Side-chain replacements in a nanobody designed against a DUF6497 family protein

The target was a DUF6497 family protein, or possibly one domain of it, from an unclassified Ruegeria.

Target sequence: MFSALCSPGLAQSDAPLPVPSGQPVHLDDVLLDNNPGELWVRFRFIAPRIGGTVGRITYDVASKDMEHLCQILAVPYVAEHELQPARVVISLSDRPLEFGDVAPDATQFFEAYRLEQSRCIWEGL

Starting nanobody (VHH) sequence: QVQLVESGGGSVQPGESLRLSCQASGRTISNYAVAWYRQAPGKQRELVARIFDTLITNYGDSAWGRFTISRDNTRNTVYLQMTSLNVEDTAVYYCNGLPLSLDTDVEEGIYWGRGTQVTVSS

A model of the two together, with the target as the first chain:
Amino acid sequence: MFSALCSPGLAQSDAPLPVPSGQPVHLDDVLLDNNPGELWVRFRFIAPRIGGTVGRITYDVASKDMEHLCQILAVPYVAEHELQPARVVISLSDRPLEFGDVAPDATQFFEAYRLEQSRCIWEGL
Amino acid sequence: QVQLVESGGGSVQPGESLRLSCQASGRTISNYAVAWYRQAPGKQRELVARIFDTLITNYGDSAWGRFTISRDNTRNTVYLQMTSLNVEDTAVYYCNGLPLSLDTDVEEGIYWGRGTQVTVSS
């Protein structure tokens, strides 16, 4: 056991970010994606259990997790950094992906939200 | 601006197939993630399938193993091939476009079609 010598993510602070499904999820990156006239903020998470076939977390289950992550993590983040995004995008990937890499067996889910009065409103509403 | 128009819906018997089309106009959808969602009466809208510009796909639980999404960028169209339909597939099916790159000369947005009805009855 190398918890004292391992990377910071393995021991006392390795608790998964809580989501309704209980699956392990951690934040990988936050991208500020400017567009003429508006800002989108993309929160990229790693969720290993959405991949594969046996016992995988399905899209329907993960959609509840993504909404939760928007509410508990994205809302405080944009408030703390004084951002006013037109959209928040929450994505899950089963493994770390470099931008632009082709990974045909990777799994990626995402949804987009608007923020209204510190609430995530699913774009499909 | 992008307009999405769904077609191909209709009434079928259980076990039959349908192919839905989502044709975009106003702008190419080559840089969009395009999805099919559906909504049955009294239920929330749910993902059926999504296809990315890289041709990676994902499917909602209801579509797994039965439906195939594909795209033809030269026709600016995305298709949903539905097989082995059952009564629980009865819903309005909506096409949705989400831009994958926001670095453009034109203001981008999220787009929804008006939907196409699929009815499976026995």

The site centered on target strands bearing W40 and Q108 to A112, flanked by D33 to P36 and by helical Y59 and D60. Numbering is sequential along each chain, with no antibody scheme applied. No binder was made or assayed, and all structures and outcomes are computed. Each design was built on, and compared with, the best so far, termed the incumbent.

1. The predicted outcome of A33K with R50K was a large loss in target engagement. Binder A33 (CDR1) and R50 (CDR2) had both rested against target F110, and R50 had hydrogen-bonded to that residue's backbone and to target Y59. The variant could not be placed reliably. Lysine may have crowded position 33 or failed to reproduce arginine's hydrogen bonds.

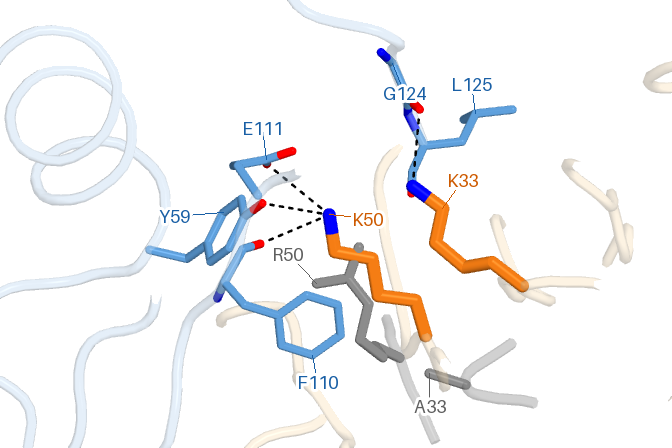
R50K and A33K with target Y59, F110, E111, G124 and L125, showing old side chains in gray, new ones in orange and target residues in blue. In every panel, a dashed line is a polar contact in that particular model; some don't hold up in repeat predictions, and the text doesn't count them.

2. Bearing F52M and S101R, the binder was predicted to bind much more strongly, and this design became the incumbent. In CDR2, flexible M52 kept the phenylalanine's contact with target F110 and also reached Q108. In CDR3, R101 lay against target F99, whereas serine had made no lasting contact. Binder R50 also gained a salt bridge to target E111. Neither replacement could be credited individually.

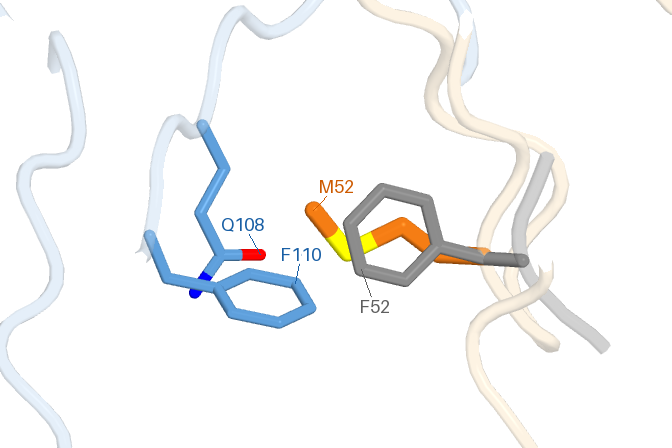
F52M with target Q108 and F110.

3. When A33K and I56V were introduced, predicted binding declined sharply. Binder A33 had contacted target F110, and I56 (CDR2) target A103, A106 and Q108, but no dependable arrangement now emerged. The recurrence of K33 from design 1 suggested insufficient room for lysine, although it was never tried alone.

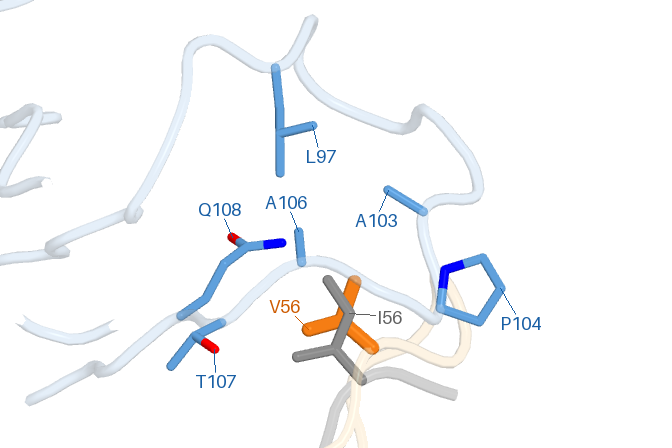
I56V with target L97, A103, P104, A106, T107 and Q108.

4. In the modelled complex, the variant with A33P and G109Q bound less favorably than the incumbent. Binder P33 still met target F110, and position 109 (CDR3) still only grazed target W40. Binder L98 and E108 even gained contacts with target A112 and N35, respectively. The contacts did not explain the loss, though both replacements restrict the backbone.

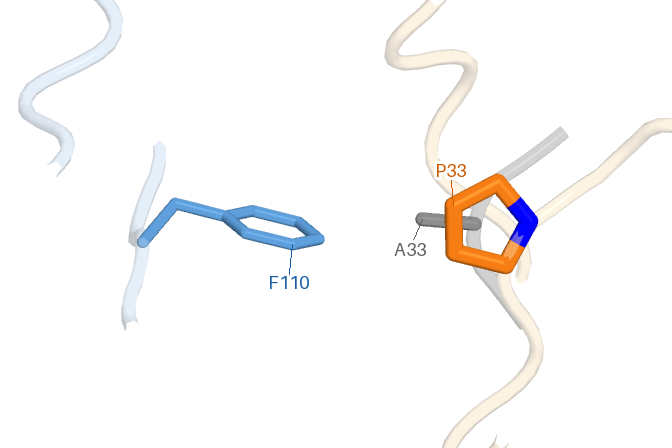
A33P with target F110.

5. With T104P and E107S, both in CDR3, predicted binding was stronger, and the pair was carried forward. Binder E107 had sat near the likewise negative target E38, while neutral S107 lightly touched target N35 and P36. Position 104 stayed peripheral, its faint contact extending from target P36 to N34 and N35. Reduced repulsion, a stiffer loop, or both could have accounted for the gain.

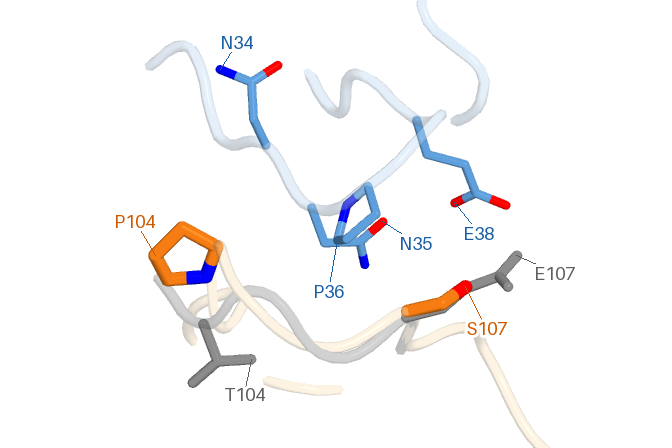
T104P and E107S with target N34, N35, P36 and E38.

6. The computed outcome of E108T, in CDR3, was a loss. Binder E108 had hydrogen-bonded to target N35 through its backbone, whereas threonine used its side chain. Binder L100 also lost its packing against target F110, suggesting that the replacement disturbed the loop's seating elsewhere.

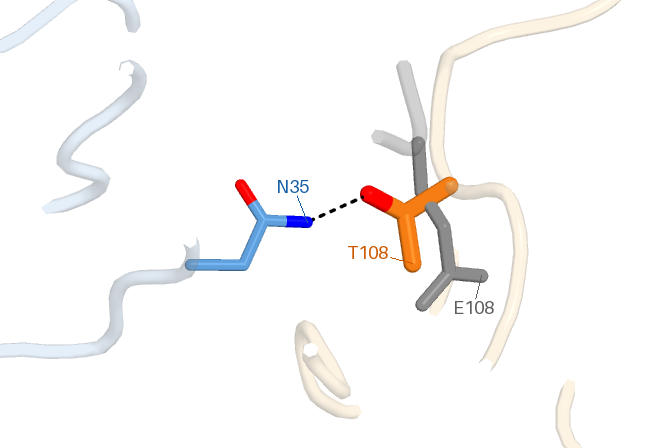
E108T with target N35.

7. Bearing Y59Q, in CDR2, the binder was predicted to bind far less strongly. Binder Y59 had only brushed target Y59, yet the glutamine variant had no trustworthy placement. So slight a contact did not explain the effect, and the ring may instead have supported the nanobody's own structure.

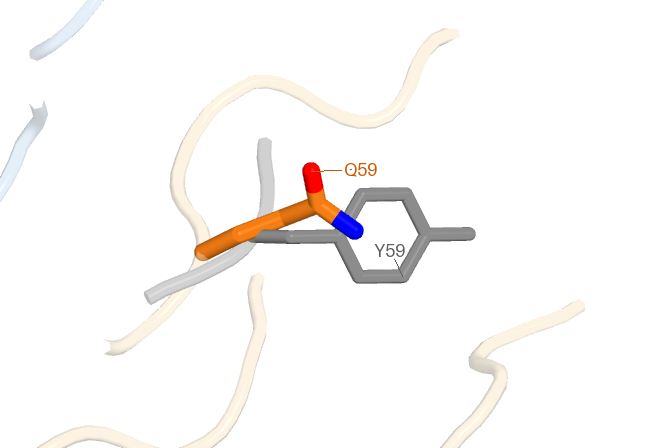
Y59Q, with no target residue near enough to be drawn.

8. When L98F was introduced into CDR3, predicted binding improved, giving a new incumbent. Binder F98 retained the leucine's packing against target W40 and F110 and extended to A112, while binder D61 gained a hydrogen bond to the target D60 backbone. The larger ring presumably filled this hydrophobic patch better. The gain came despite lost backbone hydrogen bonds from binder P99 and L102 to target R42 and D33, respectively, and the separation of binder R101 from target F99.

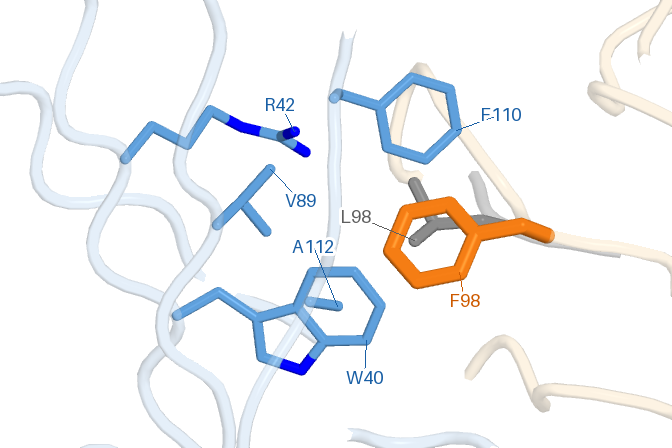
L98F with target W40, R42, V89, F110 and A112.

9. In the modelled complex, the CDR3 variant L102N bound far less favorably. Binder L102 had packed against target D33, N35 and W40. Asparagine hydrogen-bonded to target D33 and the N34 backbone but left W40, as did binder I110, and binder E108 lost its bond to target N35. New polar contacts apparently could not substitute for hydrophobic cover of the tryptophan.

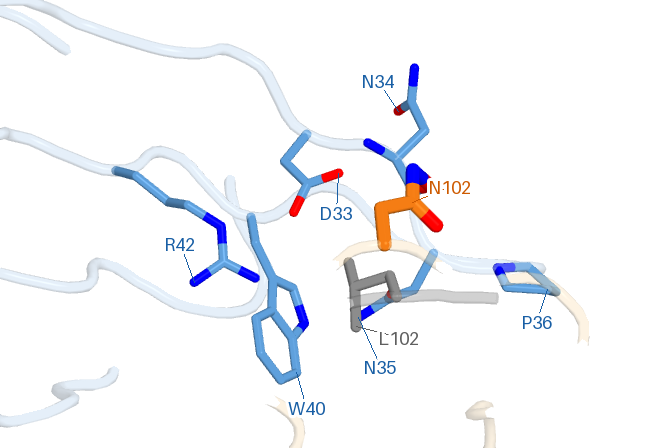
L102N with target D33, N34, N35, P36, W40 and R42.

10. With I56Y and L102N, predicted binding was much weaker than in the incumbent. Binder I56 had by then only skimmed target A103, A106 and Q108, whereas tyrosine lay along target P104 to T107 and hydrogen-bonded to T107. Binder N102 again left target W40, while binder M52 and F98 lost target Q108 and A112, respectively. L102N had been very costly alone, and the tyrosine's added contacts did not rescue it.

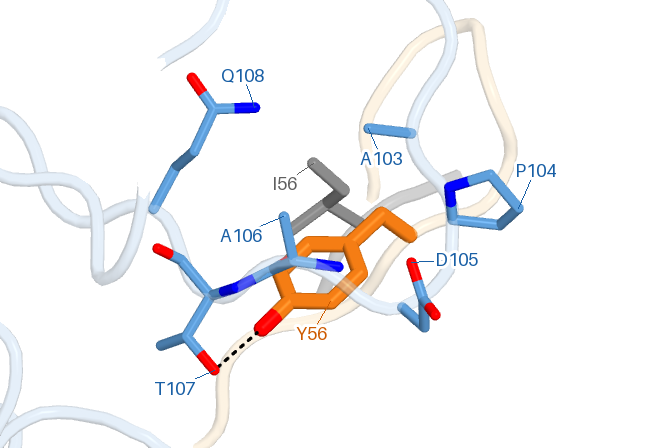
I56Y with target A103, P104, D105, A106, T107 and Q108.

11. The predicted outcome of A33P with R50E was a large loss, and the complex could not be modelled with confidence. Both binder positions had contacted target F110. Glutamate could not donate the arginine's hydrogen bonds and would be expected to repel its salt-bridge partner, target E111. The proline may also have contributed.

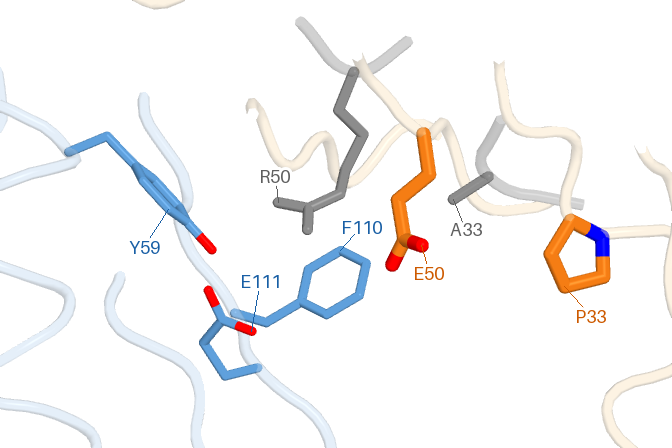
R50E and A33P with target Y59, F110 and E111.

12. Bearing R50L and I110E, the binder was predicted to bind far less strongly, with no reliable placement. Leucine lacked the charge and hydrogen-bond donors of binder R50. Binder I110 (CDR3) had packed against target W40, R87 and E123, where glutamate would bring a negative charge beside an aromatic ring and another acid. Either change could have been responsible.

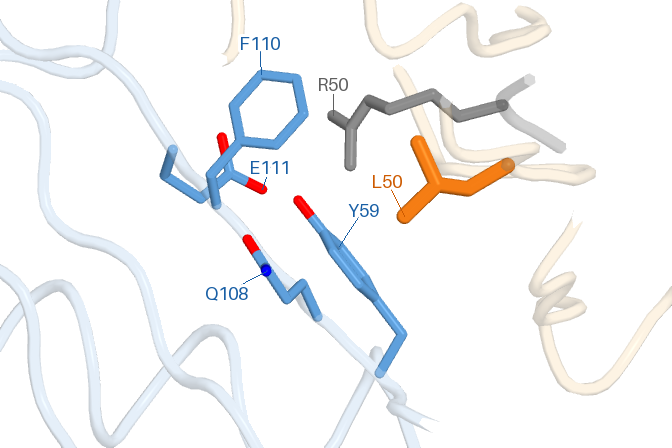
R50L with target Y59, Q108, F110 and E111.

13. When N58T and F98W were introduced, predicted binding declined. In CDR2, threonine preserved the asparagine's contacts with target Y59, F109 and the Q108 backbone. Binder W98 kept target F110 and A112 but exchanged W40 for V89. Binder M52 lost target Q108, while binder R101 and L102 gained target F99 and N34, respectively. Tryptophan may have been too bulky, although its effect was not isolated.

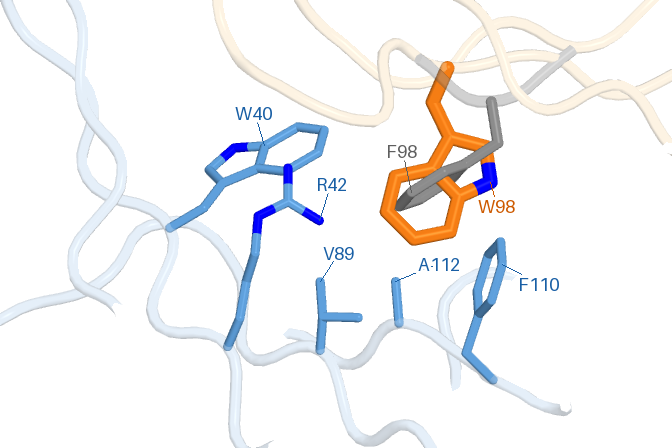
F98W with target W40, R42, V89, F110 and A112.

14. In the modelled complex, the variant with F98L and V106A bound less favorably. Position 106 (CDR3) remained at the fringe of target N35 and P36. Restoring leucine undid much of design 8: the contact with target A112 and the added binder D61 hydrogen bond disappeared, while binder P99 and R101 regained target R42 and F99, respectively. This agreed with a preference for phenylalanine, though V106A may have contributed.

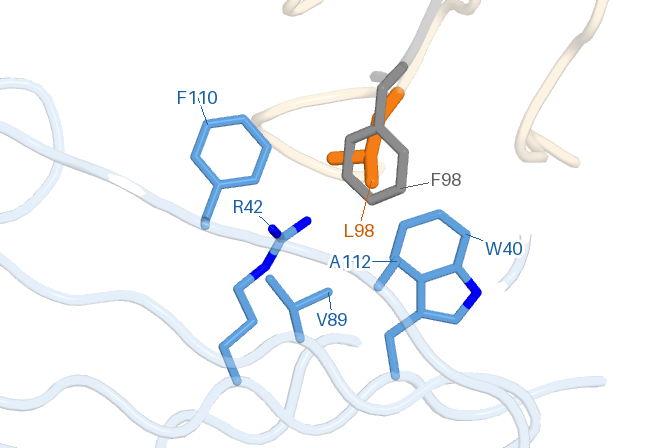
F98L with target W40, R42, V89, F110 and A112.

15. With Y59S, predicted binding was much weaker. Serine lost the tyrosine's faint contact with target Y59, the binder shifted, and neighboring binder N58 released target Y59, Q108 and F109. Together with design 7, this suggested that the tyrosine helped position CDR2 in a way that smaller polar residues could not.

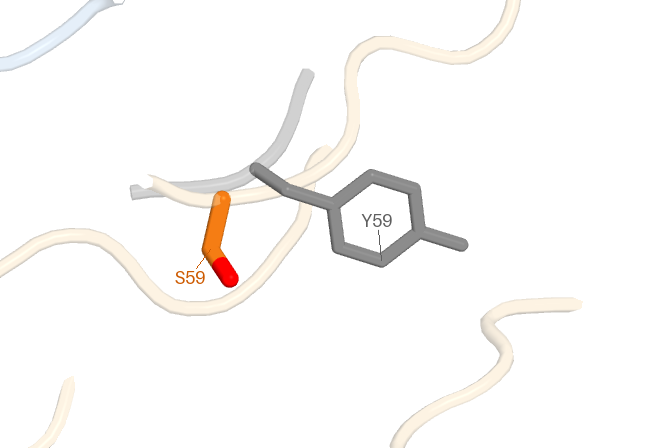
Y59S, with no target residue near enough to be drawn.

The best overall was design 8, carrying F52M, L98F, S101R, T104P and E107S. Its interface was modelled with confidence, and its predicted binding far exceeded that of the starting nanobody.

Final sequence: QVQLVESGGGSVQPGESLRLSCQASGRTISNYAVAWYRQAPGKQRELVARIMDTLITNYGDSAWGRFTISRDNTRNTVYLQMTSLNVEDTAVYYCNGFPLRLDPDVSEGIYWGRGTQVTVSS

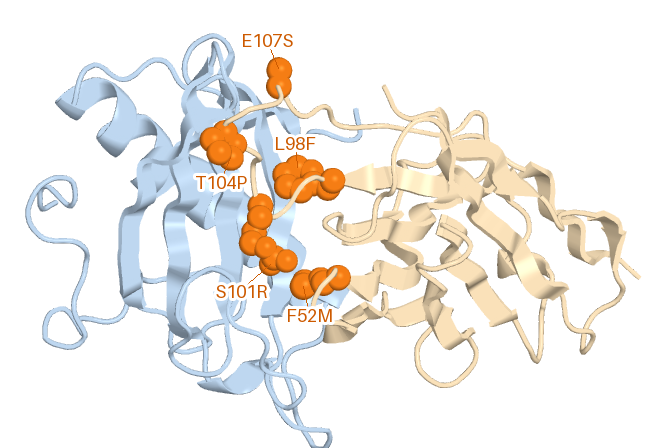
The whole final complex, with the target in pale blue, the binder in pale orange and side chains differing from the start as orange spheres.

The predictions favored hydrophobic cover of target W40 and F110, supplied by phenylalanine at binder position 98, leucine at 102 and isoleucine at 110, with small A33 and flexible M52 alongside. They favored arginine at binder position 50, engaging target Y59, F110 and E111, although it was replaced only in paired changes. Binder Y59 and E108 were best retained, and R101, P104 and neutral S107 belonged to favorable pairs. Unvaried framework residues completed the interface, with binder Y37 and R45 against target W122, binder L47 against target Y59, and binder D61 against target T58. The predictions argued against small polar residues at binder position 59, asparagine at 102 and, less certainly, lysine or proline at 33, tryptophan at 98 and an acid near target E38. New hydrogen bonds did not compensate when packing against the target's aromatic residues was lost.